Client: My target is a transcriptional repressor for NAD biosynthesis from Bacillota, possibly just one domain: MIKIKTKQRREKLLQRLKKSQKALIGSQLAEEFGVSRQVIVQDIALLRAQGEKIVATSQGYFYEENLGMPTVKASIACRHDDQEELKDELLTVVNYGGRIIDVKVEHPIYGELCGNLMISSVEDVENFVHNYHQNEAALLSKLTDGVHLHTIEAVNEQVLEKIKDELDEKGYLLEE

The starting minibinder is: MSERAIRRLQREFPRYFEEVMEEIRELPPEERNTVIQADEDAGVLFIVRDGRLFDVIGVDEDGEVFNVLPLFLL

Modelled complex:
């Protein structure tokens, strides 16, 4: 199905993001393009599905190429025994200057499942944990024994190694 | 995101997930990069890349976007 007007809007939205040096707020984009916030969300989702590197943050959307400073990333394997340890794990990362990009779980039926987190502040951790506590069971993780991976991002290797050391001292890292 | 929206999501997500994962398996080669909504009125979007689930995002009644999968993976 071809929606010519919608396709033109998505192309203009993509170009708007590519030219911006700062994050663009979803509500401001909705006003600028004369559509609802939900239409902007759907447009961004489709652009991301098509491979565009658009990052959603608490400050809005931006094109990944337009990030100001380079960062370093690492994949870490974690396990927690309860929700309090989960919260402490996430806080440890953000309190030492990191960002949790995602969570990945190897599911026996569906393969690798990856959930985007983009947790970079104590407030982000608190909001996530609040929503998590209203969920009695992690339906998709029951067959994984609580083992999960995170992609962690930090400004440099020194910060990243400090985060890993703190997680290890608390017993949250799985050694590999 | 409101507590009411989260409770509805938690109740309905297992069905949405199974239905969409089956739909993803049936995608033709030319539609391997797409977005699927399991329910016409649901504010949950499944982002598909290269024929595989890439992300699941939700939109609450106020239009705020949130990441769905971590609530069910952790």
């Amino acid at each position: 199905m071809i929606k010519i007007k919608t396709k033109q809007r998505r192309e203009k939205l993509l170009q708007r993001l590519k030219k911006s040096q700062k994050a663009l707020i979803g509500s401001q984009l909705a006003e600028e393009f004369g559509v609802s916030r939900q239409v902007i969300v759907q447009d961004i989702a489709l652009l991301r599905a098509q491979g565009e590197k658009i990052v959603a943050t608490s400050q809005g959307y931006f094109y990944e190429e337009n990030l100001g400073m380079p960062t370093v990333k690492a994949s870490i394997a974690c396990r927690h025994d309860d929700q309090e340890e989960l919260k402490d794990e996430l806080l440890t990362v953000v309190n030492y200057g990191g960002r949790i990009i995602d969570v990945k779980v190897e599911h026996p039926i569906y393969g690798e499942l990856c959930g985007n987190l983009m947790i970079s502040s104590v407030e982000d951790v608190e909001n996530f944990v609040h929503n998590y506590h209203q969920n009695e069971a992690a339906l998709l993780s029951k067959l994984t024994d609580g083992v999960h991976l995170h992609t962690i991002e930090a400004v440099n290797e020194q910060v990243l190694e400090k985060i890993k050391d703190e997680l290890d001292e608390k017993g949250y890292l799985l050694e590999e | 995101m409101s507590e009411r929206a989260i409770r509805r999501l938690q109740r309905e997500f297992p069905r949405y997930f199974e239905e969409v994962m089956e739909e993803i398996r049936e995608l033709p080669p030319e539609e391997r990069n797409t977005v699927i909504q399991a329910d016409e009125d649901a504010g949950v979007l499944f982002i598909v890349r290269d024929g595989r689930l890439f992300d699941v995002i939700g939109v609450d009644e106020d239009g705020e976007v949130f990441n769905v999968l971590p609530l069910f993976l952790l």

Where does it sit?

Consultant: Its strands lie against the target helix carrying Val41, Gln42 and Ala45, while its helices and tail meet a largely hydrophobic surface including target Val103, Tyr110, Leu113, Phe128 and Leu140. Every structure and outcome here is computed, not measured.

Client: The first step is I6A+L71I+L73R. Binder Ile6 touches target Asn131, Leu71 meets Phe128 and Asn131, and Leu73 meets Val103, Val105 and Leu113. What happens?

Consultant: The predicted effect is strongly negative, with no reliable pose. Burying arginine among hydrophobic side chains is a plausible cause, but the swaps can't be separated.

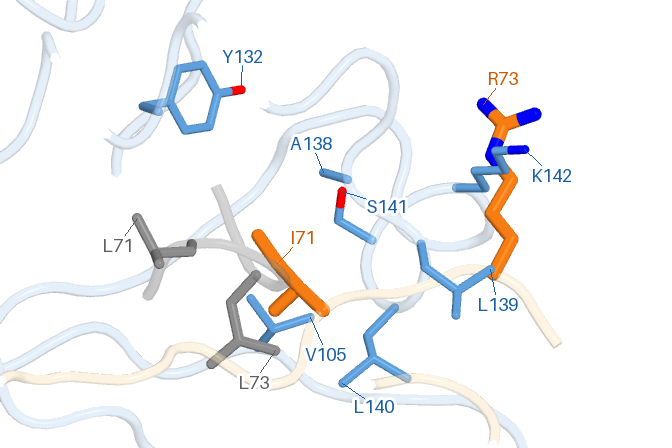
L73R and L71I overlaid on the earlier pose near target Val105, Tyr132 and Leu140, with old side chains gray, new ones orange and target residues blue. Throughout, dashed lines are the polar contacts of just the one model drawn; the text goes by what most predictions agree on, which may be fewer bonds.

Client: What about P14L? Binder Pro14, in the first helix, has no steady target contact.

Consultant: The predicted effect is positive, making this the current lead. Leu14 reaches target Leu139, and binder Leu71 gains target Tyr132. Removing proline may also steady the helix.

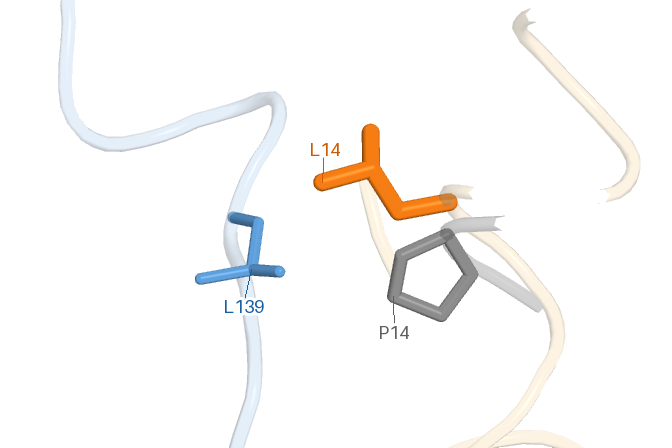
P14L beside target Leu139.

Client: And M21Q? Further along that helix, binder Met21 rests on target Tyr110.

Consultant: A large negative effect is predicted, and the placement becomes uncertain. Glutamine is similar in size but polar, so the ring probably needs a greasy partner.

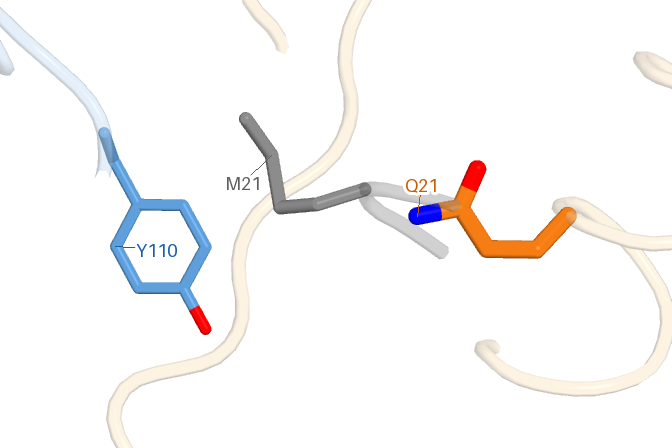
M21Q overlaid on the earlier pose near target Tyr110.

Client: Take M21E+N33P+V59I. Besides that Met21 contact, binder Asn33 grazes target Ala49 and Gln50, and Val59 touches Val41.

Consultant: This is strongly negative in the prediction, with no dependable complex. Losing Met21 could suffice, though proline may also disrupt the binder's first strand.

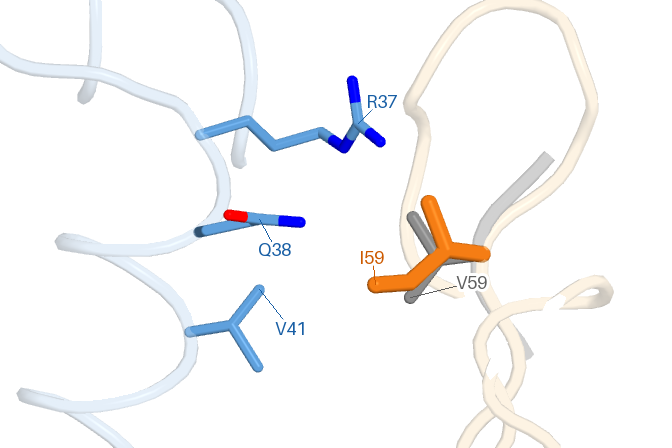
V59I near target Arg37, Gln38 and Val41.

Client: How does N33R+V35F fare? Binder Asn33 skims target Ala49 and Gln50, and Val35, on the same strand, contacts Ala45 and Leu46.

Consultant: Its predicted effect is negative. Arg33 reaches target Gln50 and Phe35 adds Gln42, but binder Gln10 loses target Gln134 and Asn135. The extra bulk may shift the whole binder.

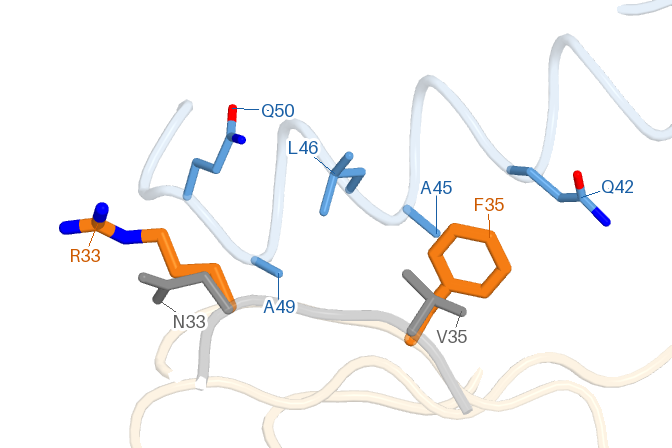
V35F and N33R near target Gln42, Ala45, Leu46 and Gln50.

Client: What of F17V? Binder Phe17, in the first helix, starts out against target Tyr110, Leu113 and Leu140.

Consultant: The predicted effect is heavily negative, leaving no trustworthy pose. Valine is probably too short to fill the ring's space, and it suits helices less well.

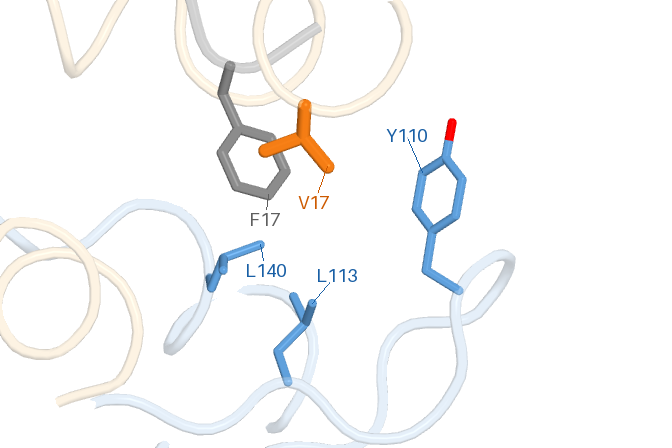
F17V near target Tyr110, Leu113 and Leu140.

Client: And L14E+G63S? Binder Leu14 touches target Leu139, while Gly63 just brushes Arg37.

Consultant: The predicted effect is neutral, so the current lead stays. Glu14 hardly reaches target Leu139, while Ser63 settles against Arg37. Either these changes offset each other, or position 14 mainly benefits from not being proline.

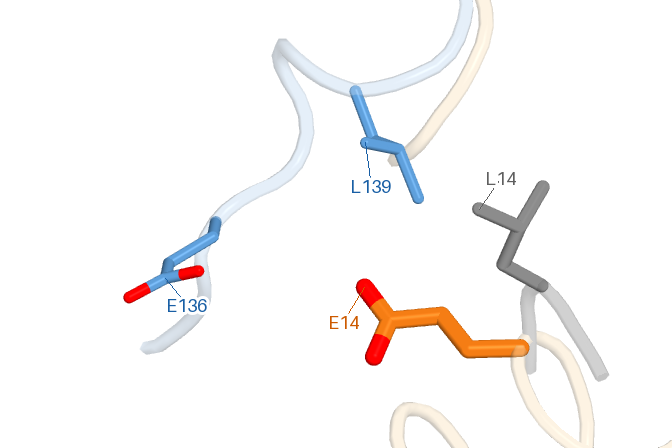
L14E near target Glu136 and Leu139.

Client: Consider P70Y. Binder Pro70, in the second helix, sits against target Val103, Gly115, Leu117 and Phe128.

Consultant: Here the predicted effect is negative. Tyr70 keeps those partners except Val103, and binder Phe17 loses target Leu113. The large ring may wedge the surfaces apart.

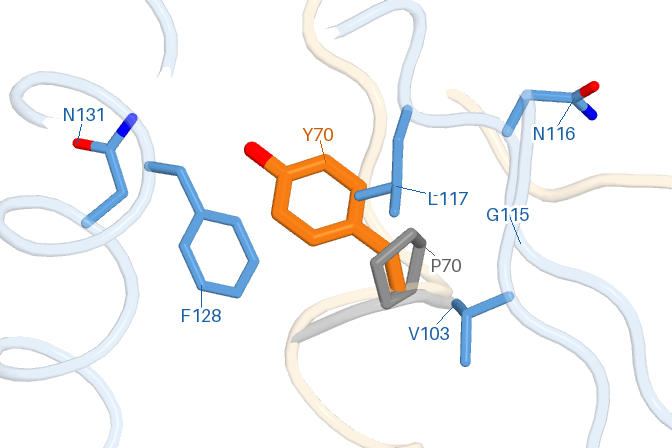
P70Y near target Val103, Gly115, Leu117 and Phe128.

Client: What does T34I do? Binder Thr34, in the first strand, only grazes target Ala49.

Consultant: It has a large negative predicted effect, and no convincing pose remains. So faint a contact doesn't explain that; threonine may matter to the binder's own fold.

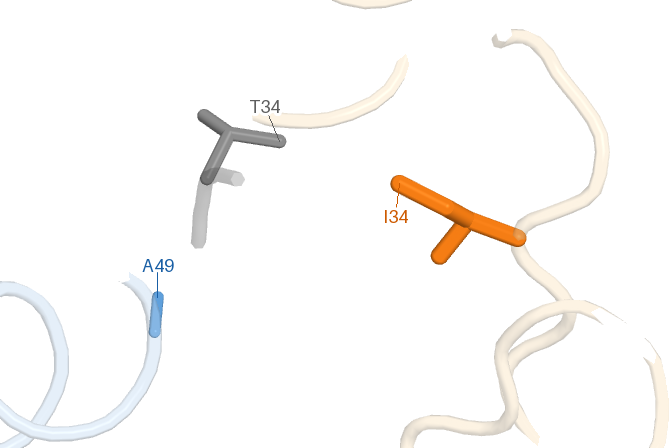
T34I overlaid on the earlier pose near target Ala49.

Client: And Q37E+L73M? Binder Gln37, in a loop, brushes target Gln42, while Leu73 nestles among Val103, Val105, Leu113 and Leu140.

Consultant: The predicted effect is sharply negative, with the docking unresolved. The pocket may need leucine's branched shape, or the new charge may be unwelcome.

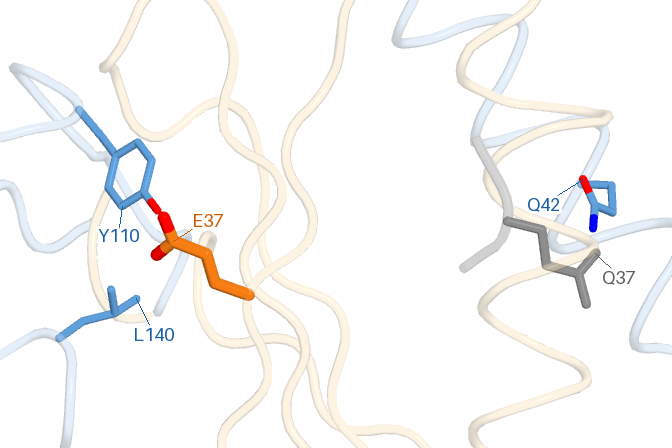
Q37E overlaid on the earlier pose, with target Gln42, Tyr110 and Leu140.

Client: How about L45K? Binder Leu45, in the second strand, leans on target Gln42.

Consultant: A positive effect is predicted, and this becomes the current lead. Lys45 hydrogen-bonds to target Gln42, and binder Leu73 adds target Cys114. An amine plausibly suits that amide, though the bond may not be the whole reason.

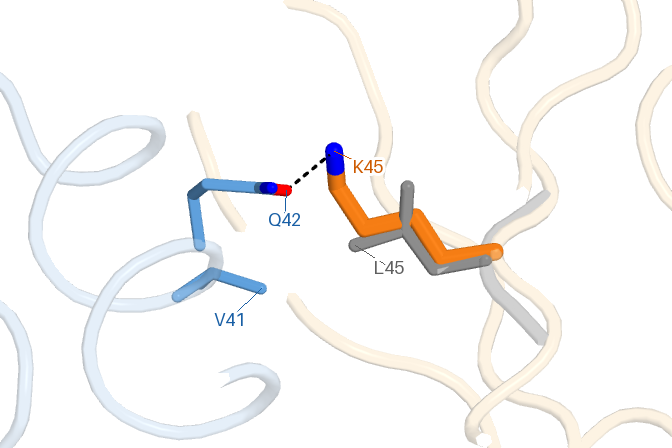
L45K near target Val41 and Gln42.

Client: And V68I? Binder Val68, in the second helix, makes no lasting target contact.

Consultant: Neutral, by prediction, so it isn't kept. Ile68 makes none either, which probably explains the tolerance.

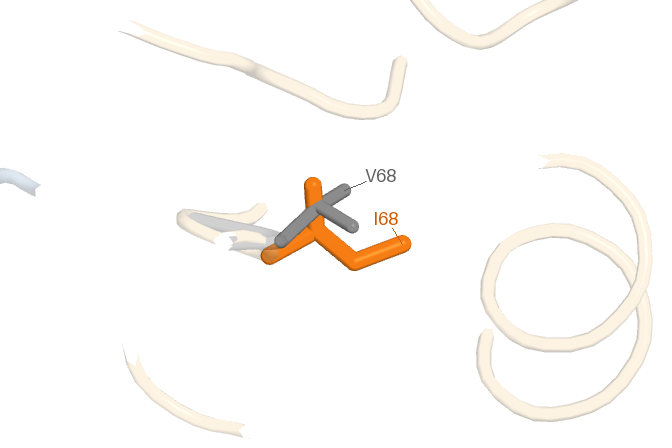
V68I, with no target residue close enough to draw.

Client: Take F66L+P70A. Binder Phe66, in the fourth strand, touches target Asn131, and Pro70 meets Val103, Gly115, Leu117 and Phe128.

Consultant: The predicted effect is positive, and both swaps join the current lead. Leu66 keeps target Asn131, Ala70 keeps Gly115 and Leu117, and binder Glu3 and Ile6 gain target Gln134. Smaller side chains may allow closer seating, but neither swap earns the credit alone.

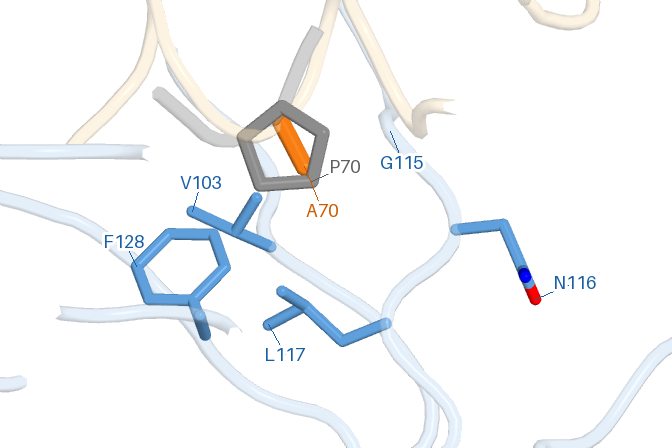
P70A near target Val103, Gly115, Leu117 and Phe128.

Client: What about F17V+R49L+L73N? Binder Phe17 touches target Tyr110, Arg49 touches Gly51, and Leu73 meets Val103, Val105, Leu113 and Cys114.

Consultant: Strongly negative is the predicted effect, without a credible pose. F17V was already damaging alone, and polar asparagine probably suits the hydrophobic pocket poorly.

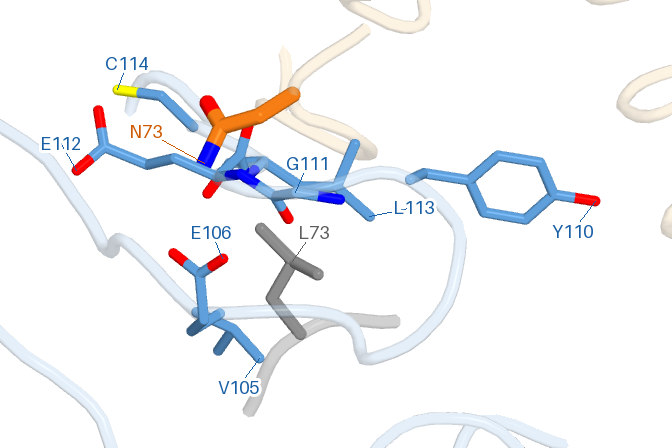
L73N overlaid on the earlier pose near target Val105, Tyr110, Leu113 and Cys114.

Client: And E23R+K45L+V68I? Binder Lys45 hydrogen-bonds to target Gln42; Glu23 and Val68 have no steady partners.

Consultant: The predicted effect is neutral, and the current lead stands. Leu45 only skims target Val41, Gln42 and Ala45, while Arg23 and Ile68 find no partners. The lysine's bond appears dispensable in this combination.

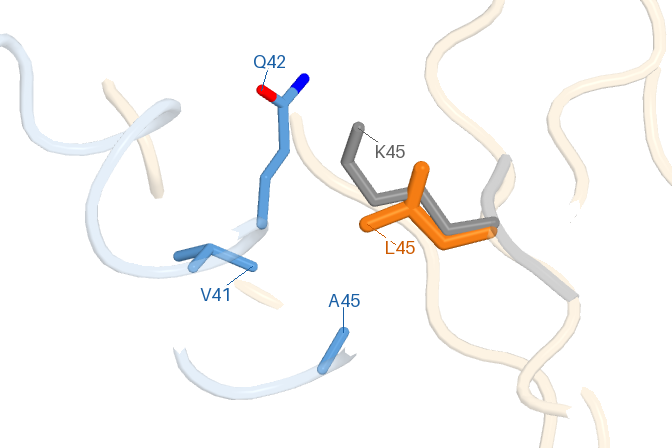
K45L near target Val41, Gln42 and Ala45.

Client: What about Q10M+K45L+V68I? Binder Gln10, in the first helix, touches target Asn135; Lys45 bonds to Gln42, and Val68 has no partner.

Consultant: Again the predicted effect is neutral, so nothing carries forward. Met10 and Ile68 lack steady contacts, and Leu45 rests on target Gln42. Binder Glu31 gains a salt bridge to target Lys3, while Asp55 loses its bond to Asn116, so gains and losses may cancel.

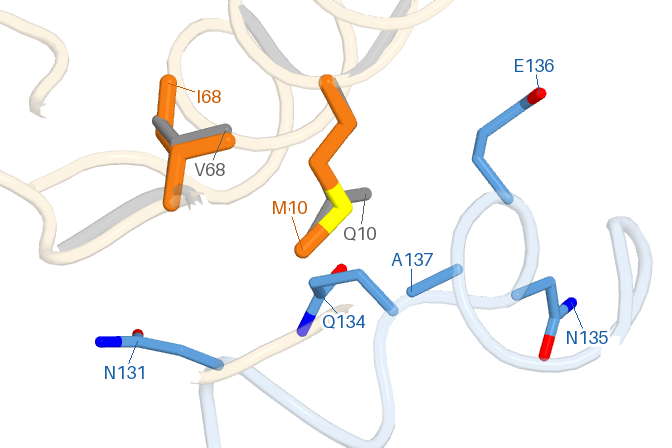
Q10M and V68I, with target Asn131, Gln134 and Asn135.

Client: And Q10M+E23R+R25P? All lie in the binder's first helix, where Gln10 touches target Asn135 and the other two lack steady contacts.

Consultant: The predicted effect is positive, and all three enter the current lead. Met10 lies against target Asn135, while Arg23 and Pro25 remain without partners. The contacts don't explain the gain. Only R25P is absent from the neutral steps, but it never appears alone.

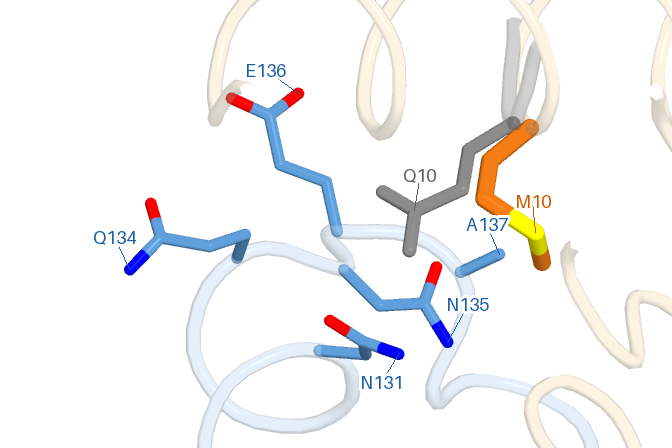
Q10M near target Asn131, Gln134 and Asn135.

Client: Which design is best overall?

Consultant: That one, carrying Q10M+P14L+E23R+R25P+L45K+F66L+P70A. Its predicted interface is confident, and it is computed to be far better than the start.

Its sequence is: MSERAIRRLMREFLRYFEEVMERIPELPPEERNTVIQADEDAGVKFIVRDGRLFDVIGVDEDGEVLNVLALFLL

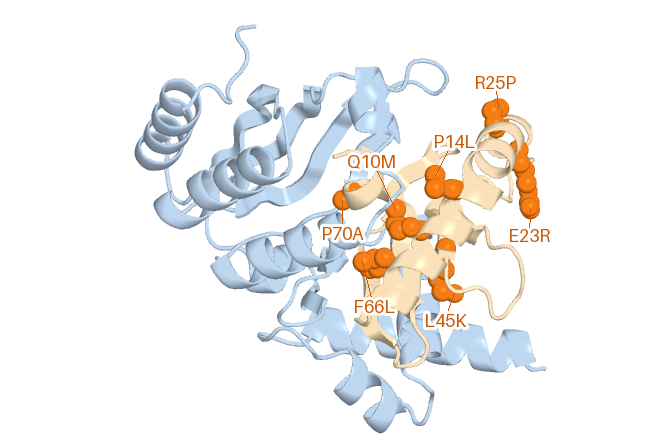
The final complex, with the target pale blue, the binder pale orange and side chains that differ from the start as orange spheres.

Client: So what does this target want from a binder?

Consultant: The predictions favor a hydrophobic center. Binder Phe17 and Met21 cover target Tyr110, and single swaps support keeping the first large and the second nonpolar. Binder Leu73 fills the pocket of target Val103, Val105 and Leu113; every variant replacing it fares far worse, though always with other swaps. Binder Leu71, Phe72 and Leu74 extend that surface across target Phe128, Tyr132 and Leu140. Position 70 seems to suit a small side chain against target Gly115 and Leu117.

On the strands, the favored design sets compact hydrophobic residues, binder Val35, Ile47, Val59 and Val65, along the target helix from Val41 to Ala49. Polar links surround them: binder Asp55 forms a salt bridge with target Arg48, Asn67 bonds to the Asn116 backbone, and Lys45 bonds to Gln42, although leucine there is tolerated in some combinations.

The predictions argue against proline at binder position 14, valine at 17, polar residues at 21, isoleucine at 34 and tyrosine at 70. Less certainly, they also disfavor replacing Leu73 or enlarging positions 33 and 35 together.